Nanobody substitutions against an OmpA-like domain

The surface this nanobody covers is a stretch of beta strands, bordered by helices and loops, on an OmpA-like domain-containing protein from Acetobacteraceae. It mixes hydrophobic and aromatic side chains with charged ones, mostly basic. All structures here are computed, and every statement about binding rests on a prediction rather than a measurement.

Target sequence: MRRLSLLLGLGLLTGCASGHPGKYVVFFTENSTQLDTPAQTVITQAAQRAVSSHANVRVEGYASASHDLSSDELLAIDRAKVVARQLVVDGVDTSRIHQQPRGPMNNESGALASRRVEIEVGGH

Starting nanobody: QLQLVESGGGLVQAGGSLRLSCTASGSTYFMGWFRQGPGKEREFVAYILRSSGTPYYADSVKGRFTISRDNAKNTLYLQMNSLKSEDTAVYYCAALPTSSSTDFVWGKGTRVTVSS

The two are predicted to dock like this:
């Protein structure tokens, strides 16, 4: 066995990464899947990091809870899809993108925080 | 439980500057600034990536506001320059305590009034 193979197998000293996973947050308006300019800027930078580091990307969608949880869950799914498609447009290989809708949630201070997608770059 | 305390709001003339602070009672994974203007929905203003220190801004404030963080003090800052009347709002600090948190913790807000 060569030393190089052992070092590649022992990436444990860096925690399988050269630092913390990068987490990016994209916000949406009510009942929307539209990506505004700040959202596109965030996604482009997440994509650049994912491409340069050859990292996996996790896309977690959220929605505000309402009286129709089935529609809210679909909205969380659709937000994750829109962001994932934009990551592909920005150069991320589809095989590295893992969508995980987190579903609807309540937020006492308003729905804005629940209207988001989180993008984690640097997963294993 | 995590608590957030904002300060630095006040009355300022258009074109002026203010610096907001938000101190967290413990470690946070995500921290950002939001605001709610009169008769408007709460909106995103700026946040800073914990891992890289890279800031992100809403288009309406880009070039005028600067977000920064002092990790040793668990404190988030917002330097607001070239203030406009449309910046009049209650400014809220928000945080996610851990990477697995799903609900933001919010401060009580600090009021900024920009007079023409």
């Amino acid at each position: 066995m060569r030393r190089l193979s052992l070092l590649l197998g022992l990436g444990l000293l860096t925690g399988c990464a050269s630092g913390h996973p990068g987490k990016y947050v994209v916000f949406f308006t009510e009942n929307s899947t539209q990506l505004d300019t700040p959202a596109q800027t965030v996604i482009t930078q997440a994509a650049q990091r994912a491409v340069s580091s050859h990292a996996n990307v996790r896309v977690e969608g959220y929605a505000s809870a309402s009286h129709d949880l089935s529609s809210d869950e679909l909205l969380a799914i659709d937000r994750a899809k829109v962001v994932a498609r934009q990551l592909v447009v920005d150069g991320v290989d589809t095989s590295r993108i893992h969508q995980q809708p987190r579903g609807p949630m309540n937020n006492e201070s308003g729905a804005l925080a629940s209207r988001r997608v989180e993008i984690e770059v640097g997963g294993h | 439980q995590l608590q957030l305390v904002e300060s630095g709001g006040g009355l300022v003339q258009a074109g002026g500057s203010l610096r907001l602070s938000c101190t967290a009672s413990g470690s946070t994974y995500f921290m950002g600034w939001f605001r709610q203007g009169p008769g408007k929905e709460r909106e995103f203003v700026a946040y800073i990536l914990r891992s890289s220190g890279t800031p992100y801004y809403a288009d309406s404030v880009k070039g005028r506001f600067t977000i920064s963080r002092d990790n040793a003090k668990n404190t988030l800052y917002l330097q607001m320059n070239s203030l406009k009347s449309e910046d009049t709002a209650v400014y809220y600090c928000a945080a996610l305590p851990t990477s697995s948190s799903t609900d933001f913790v919010w401060g009580k807000g600090t009021r900024v009034t920009v007079s023409s």

Residues are numbered sequentially along each chain, without an antibody scheme, and belong to the nanobody unless assigned to the target. Each candidate is made from the template, meaning the best design so far. The first template is the starting nanobody, which cannot be placed reliably on the target.

1. The predicted effect on binding of aspartate in place of Tyr29, leucine in place of Ser51 and glutamine in place of Ser52 is about neutral. Asp29 forms a salt bridge with target Lys23, Leu51 rests against target His20, and Gln52 lies against target Tyr24 and hydrogen-bonds to it. These plausible contacts bring no clear gain, so the starting design remains the template.

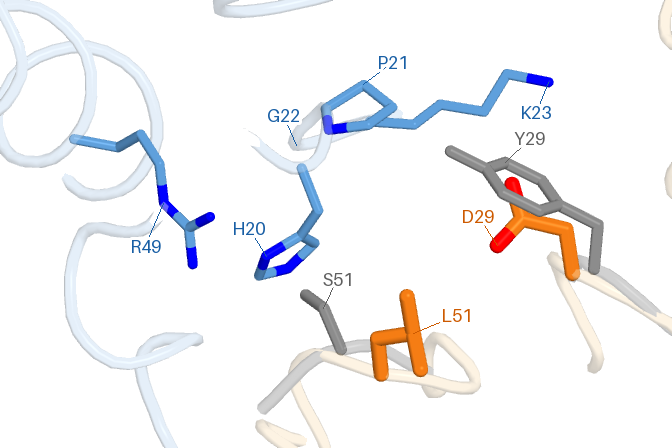
Aspartate in place of Tyr29 and leucine in place of Ser51 near target His20 and Lys23, with old side chains gray, new ones orange and target residues blue. Throughout, dashed lines are the polar contacts of just the one model drawn; a bond that most other predictions lack is treated as absent in the text.

2. Relative to the template, isoleucine in place of Leu49, glutamine in place of Ser52 and proline in place of Ser99 strengthen the predicted association. Gln52 sits against target Gly22 and hydrogen-bonds to the backbone of target Lys23. That lysine also makes a hydrogen bond with the Pro99 backbone and is grazed by Ile49. Proline may stiffen the third binding loop, but no substitution can be credited separately. All three enter the template.

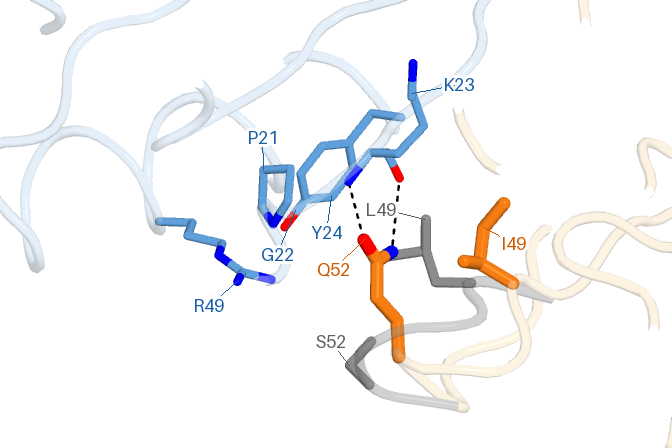
Glutamine in place of Ser52 and isoleucine in place of Leu49, near target Gly22, Lys23 and Tyr24.

3. Modelled binding with leucine in place of Ser51 and glutamate in place of Asp103 is about the same. Leu51 reaches target His20, where serine had no lasting partner. Position 103 trades a light touch on target Met105 for equally light ones on target Asn106 and Asn107, and Trp106 settles against target Ser109. The additions apparently count for little here, and neither substitution is kept.

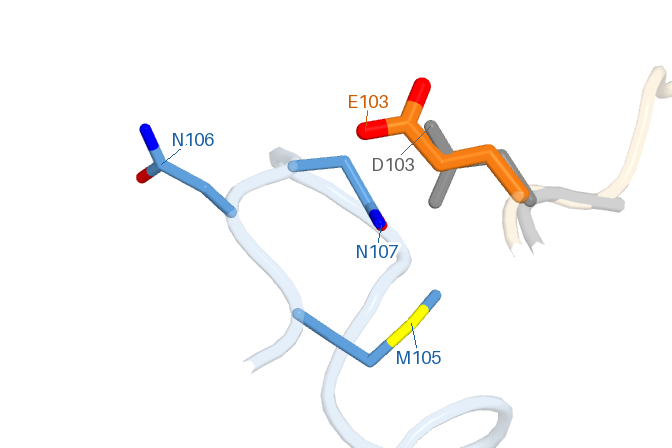
Glutamate in place of Asp103, beside target Met105, Asn106 and Asn107.

4. With tryptophan in place of Phe30 and asparagine in place of Asp103, predicted binding falls. Tryptophan covers the same strand residues as phenylalanine, target Val25 and Phe27, while Asn103 skims target Met105 and Asn106. The larger ring may fit less comfortably, or the lost negative charge may matter; the nearly unchanged contacts do not decide between these readings.

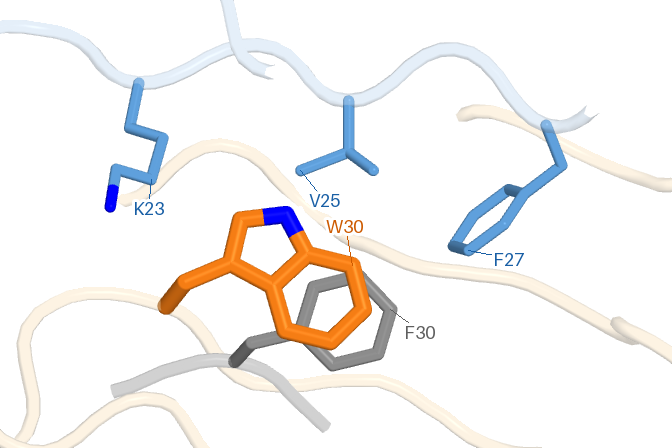
Tryptophan in place of Phe30, with target Lys23, Val25 and Phe27.

5. Judged against the template, the computed effect of aspartate in place of Tyr29 is an improvement in binding. Tyrosine lay against target Lys23, whereas aspartate only brushes it. A carboxylate can attract a lysine without close packing, so charge complementarity is a reasonable explanation. The substitution was part of a neutral combination in candidate 1, but here it is isolated, and Asp29 is carried forward.

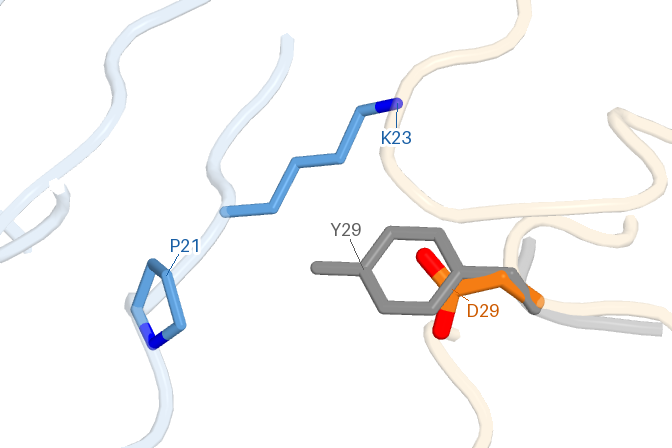
Aspartate in place of Tyr29, near target Pro21 and Lys23.

6. Valine in place of Phe30 greatly weakens the predicted association relative to the template. The phenyl ring lay across target Val25 and Phe27, and without it the nanobody has no dependable placement. A short, branched side chain probably cannot span this hydrophobic patch, even though it is nonpolar too.

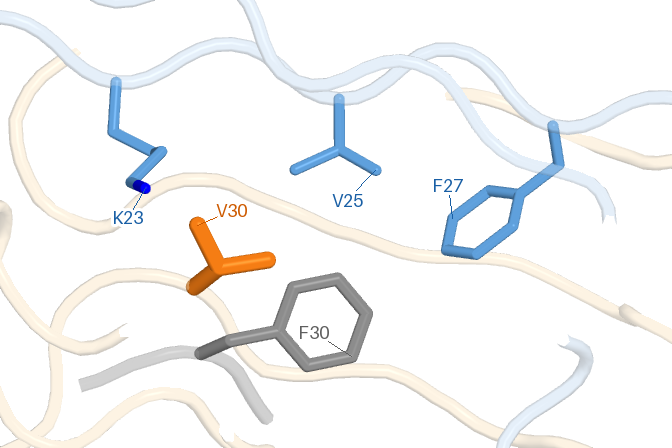
Valine in place of Phe30, with target Lys23, Val25 and Phe27.

7. Binding with glycine in place of Gln52 is predicted to be weaker. Glutamine fitted against target Gly22 and Lys23 and hydrogen-bonded to the lysine's backbone, while glycine keeps no persistent contact. A new hydrogen bond from Asp103 to target Asn106 does not make up the difference. The length and amide tip of glutamine seem well suited to reaching this strand.

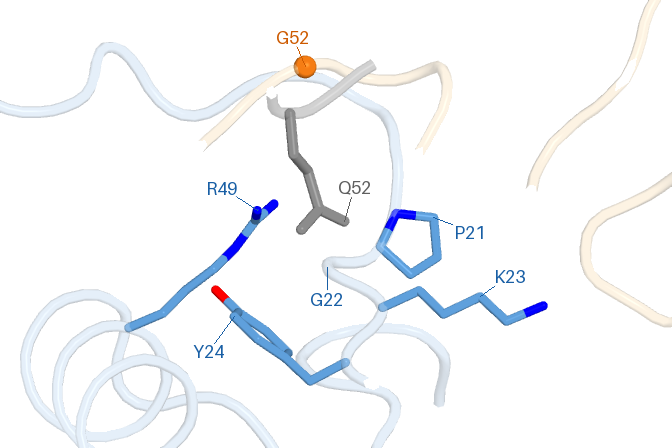
Glycine in place of Gln52, near target Gly22, Lys23 and Tyr24.

8. With serine in place of Thr98, computed binding stays roughly level. Threonine made only glancing contact with target Lys23, and serine has no regular partner. The missing methyl group appears to contribute little, and the template keeps Thr98.

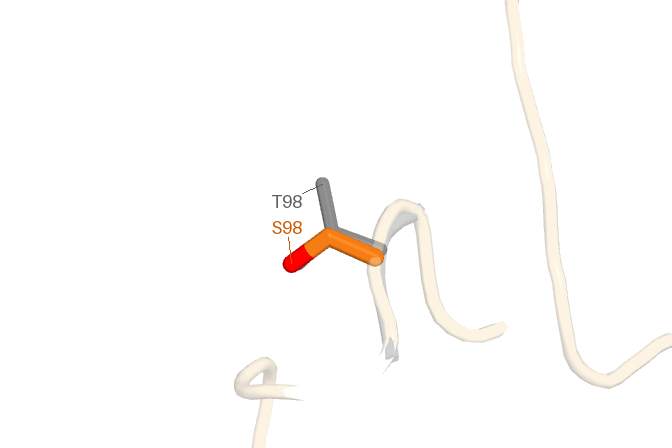
Serine in place of Thr98, with no target residue near enough to draw.

9. The predicted effect of glycine in place of Leu96 is a large reduction in binding. Leucine only grazed target Lys23 and Glu118, but with glycine both those touches and the hydrogen bond from the Pro99 backbone to target Lys23 disappear. Elsewhere, Asp59 gains a hydrogen bond to target Thr37, and Trp106 meets target Leu112. Leucine may brace the third binding loop, which flexible glycine would allow to shift.

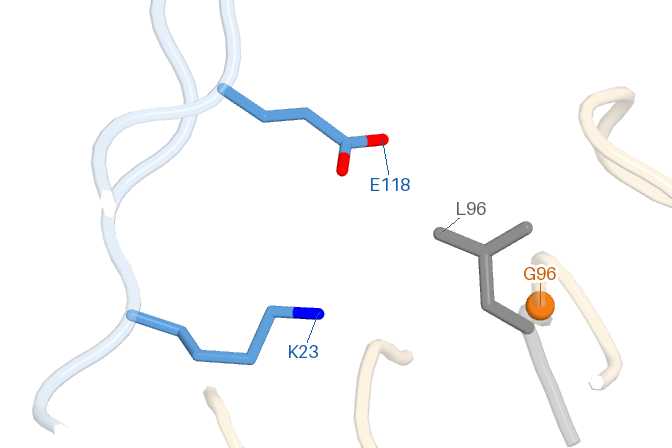
Glycine in place of Leu96, near target Lys23 and Glu118.

10. Compared with the template, threonine in place of Tyr56 sharply weakens the modelled association. Both side chains rest on Val42 in a target helix, so the contacts alone do not explain the loss. Possibly the broad aromatic ring covers the helix surface in a way that the small threonine cannot.

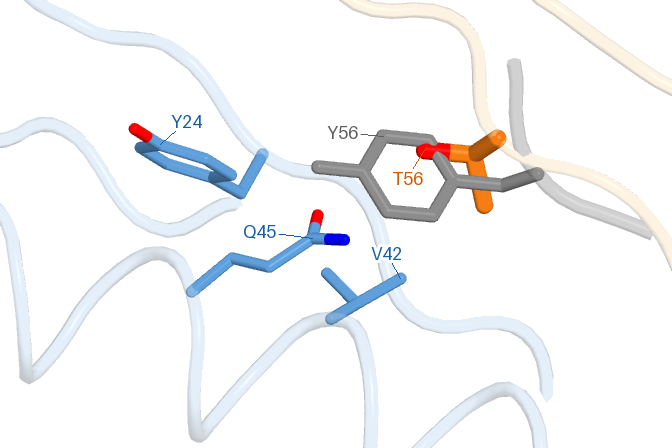
Threonine in place of Tyr56, with target Tyr24, Val42 and Gln45.

11. Expected binding with tyrosine in place of Leu96 is far weaker. Leucine sat at the fringe of target Lys23 and Glu118, whereas this candidate cannot be positioned with confidence. Since glycine also fares badly, the site seems to need a side chain of about leucine's size and shape, with tyrosine perhaps crowding the loop.

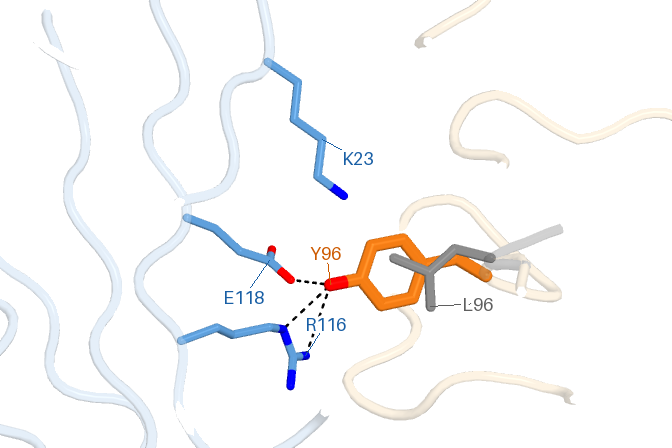
Tyrosine in place of Leu96, near target Lys23, Arg116 and Glu118.

12. With valine in place of Tyr47 and phenylalanine in place of Tyr56, predicted binding falls steeply. In the template, Tyr47 covers target Val25 and Phe27 and hydrogen-bonds to that valine's backbone, while Tyr56 leans on target Val42. The candidate has no reliable pose. Losing both ring and hydroxyl at position 47 is a plausible cause, but the hydroxyl at position 56 goes too, and the effects cannot be separated.

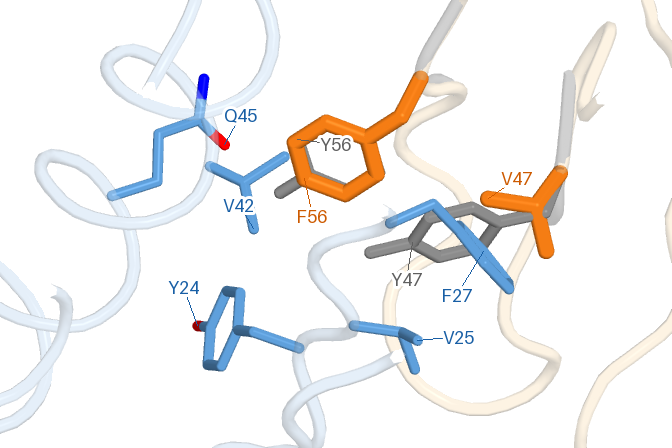
Phenylalanine in place of Tyr56 and valine in place of Tyr47, laid onto the template's pose beside target Val25, Phe27 and Val42.

13. The computed effect of leucine in place of Phe30 and glutamate in place of Ser100 is a reduction in binding. Leu30 retains target Val25 but no longer reaches target Phe27. Glu100 loses serine's faint contact with target Arg102 and forms no salt bridge, despite the opposite charges. Poorer coverage of the hydrophobic patch would agree with candidate 6, though glutamate may share the responsibility.

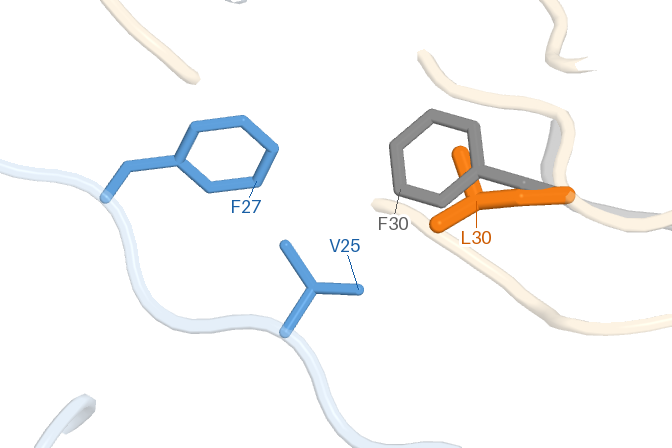
Leucine in place of Phe30, with target Val25 and Phe27.

14. Relative to the template, glutamate in place of Pro99, glycine in place of Ser101 and threonine in place of Asp103 greatly weaken the predicted association. The old residues supplied a backbone hydrogen bond to target Lys23 and light contacts with that lysine and target Met105. Now no trustworthy placement emerges. Removing proline while adding glycine could loosen the loop, although none of the three substitutions is tested alone.

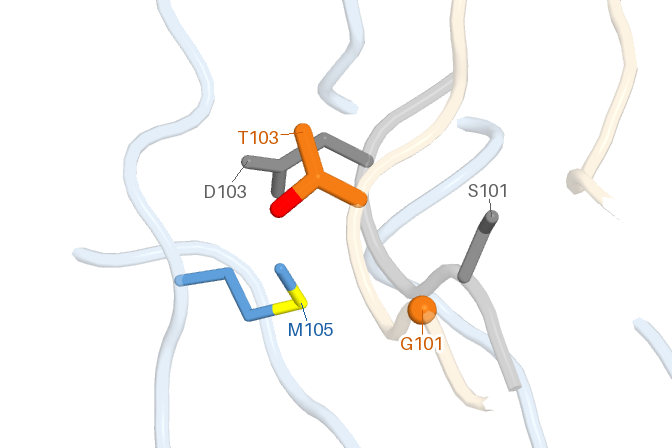
Threonine in place of Asp103 and glycine in place of Ser101, near target Met105.

15. Modelled binding with aspartate in place of Tyr56 is much weaker. The ring that lay on target Val42 is gone, and the nanobody's position becomes uncertain. A short, charged side chain is a poor partner for valine, and together with the threonine result this suggests that the helix wants a large, mostly nonpolar surface against it.

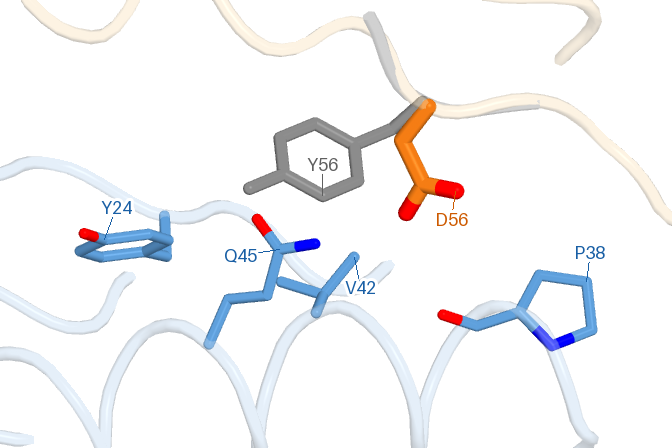
Aspartate in place of Tyr56, laid onto the template's pose near target Pro38, Val42 and Gln45.

16. With glycine in place of Thr54, predicted binding drops sharply. Neither residue contacts the target consistently, but nearby Gln52 loses its packing against target Gly22 and Lys23. The effect is probably indirect, with threonine holding the second binding loop in a shape that presents the glutamine.

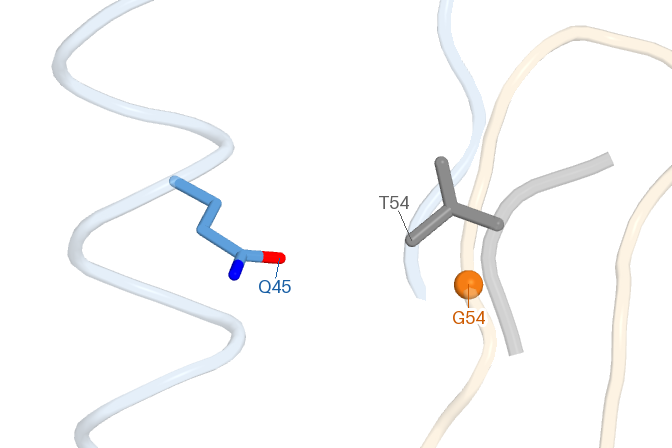
Glycine in place of Thr54, near target Gln45.

17. Judged against the template, the predicted effect of leucine in place of Ser51 and glutamate in place of Asp103 is an improvement in binding. Leu51 lies against target His20, giving a nonpolar contact that serine lacked, while the slight contact at position 103 moves from target Met105 to target Asn106. Both substitutions are kept, and their contributions remain unseparated. The same pair was neutral in candidate 3, before Asp29 arrived, so its value seems to depend on that background in a way the contacts do not explain.

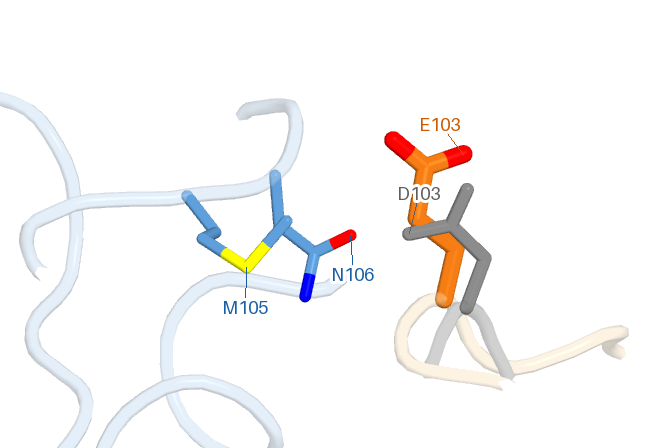
Glutamate in place of Asp103, beside target Met105 and Asn106.

Candidate 17 is the best design overall, with a confidently modelled interface and far stronger predicted binding than the start. It carries Asp29, Ile49, Leu51, Gln52, Pro99 and Glu103.

Final nanobody: QLQLVESGGGLVQAGGSLRLSCTASGSTDFMGWFRQGPGKEREFVAYIIRLQGTPYYADSVKGRFTISRDNAKNTLYLQMNSLKSEDTAVYYCAALPTPSSTEFVWGKGTRVTVSS

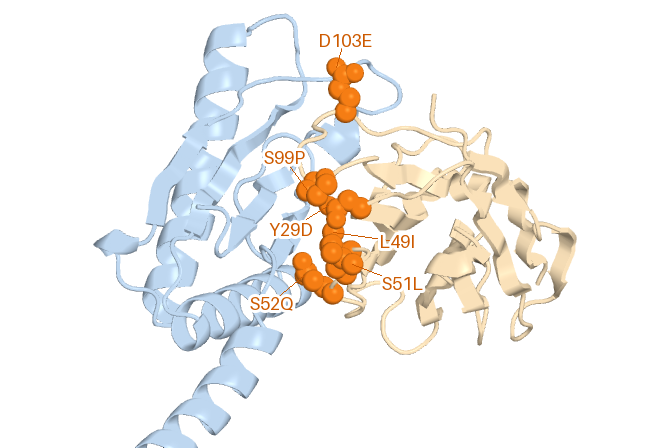
The whole final complex, with the target pale blue, the nanobody pale orange and side chains that differ from the start as orange spheres.

The predictions favor a binder that covers target Val25 and Phe27 with aromatic side chains. Phe30 and Tyr47 lie on both, the tyrosine adding a hydrogen bond to the target backbone, and Phe34, Phe44 and Phe104 gather around target Phe27. Position 30 does best with phenylalanine among the residues tried. On the neighbouring helix, position 56 favors tyrosine, which covers target Val42 and Gln45.

Around target Lys23, the preference is for complementary charge and backbone hydrogen bonds. In the final model Asp29 makes a salt bridge to it, Ile49 lies alongside, and Gln52 and Pro99 supply the hydrogen bonds, with Leu51 on nearby target His20. Further contacts are modelled but untested: Thr102 meets target Tyr62, Met105 and Arg116, and Glu41 pairs with target Arg115 while sitting close to the like charge of target Glu30.

The predictions argue against shrinking the aromatics at positions 30 and 56, putting glycine at 52, 54 or 96, and enlarging Leu96 to tyrosine. Thr54 and Leu96 are worth keeping even though they make little direct contact, probably because they shape the loops that meet the target.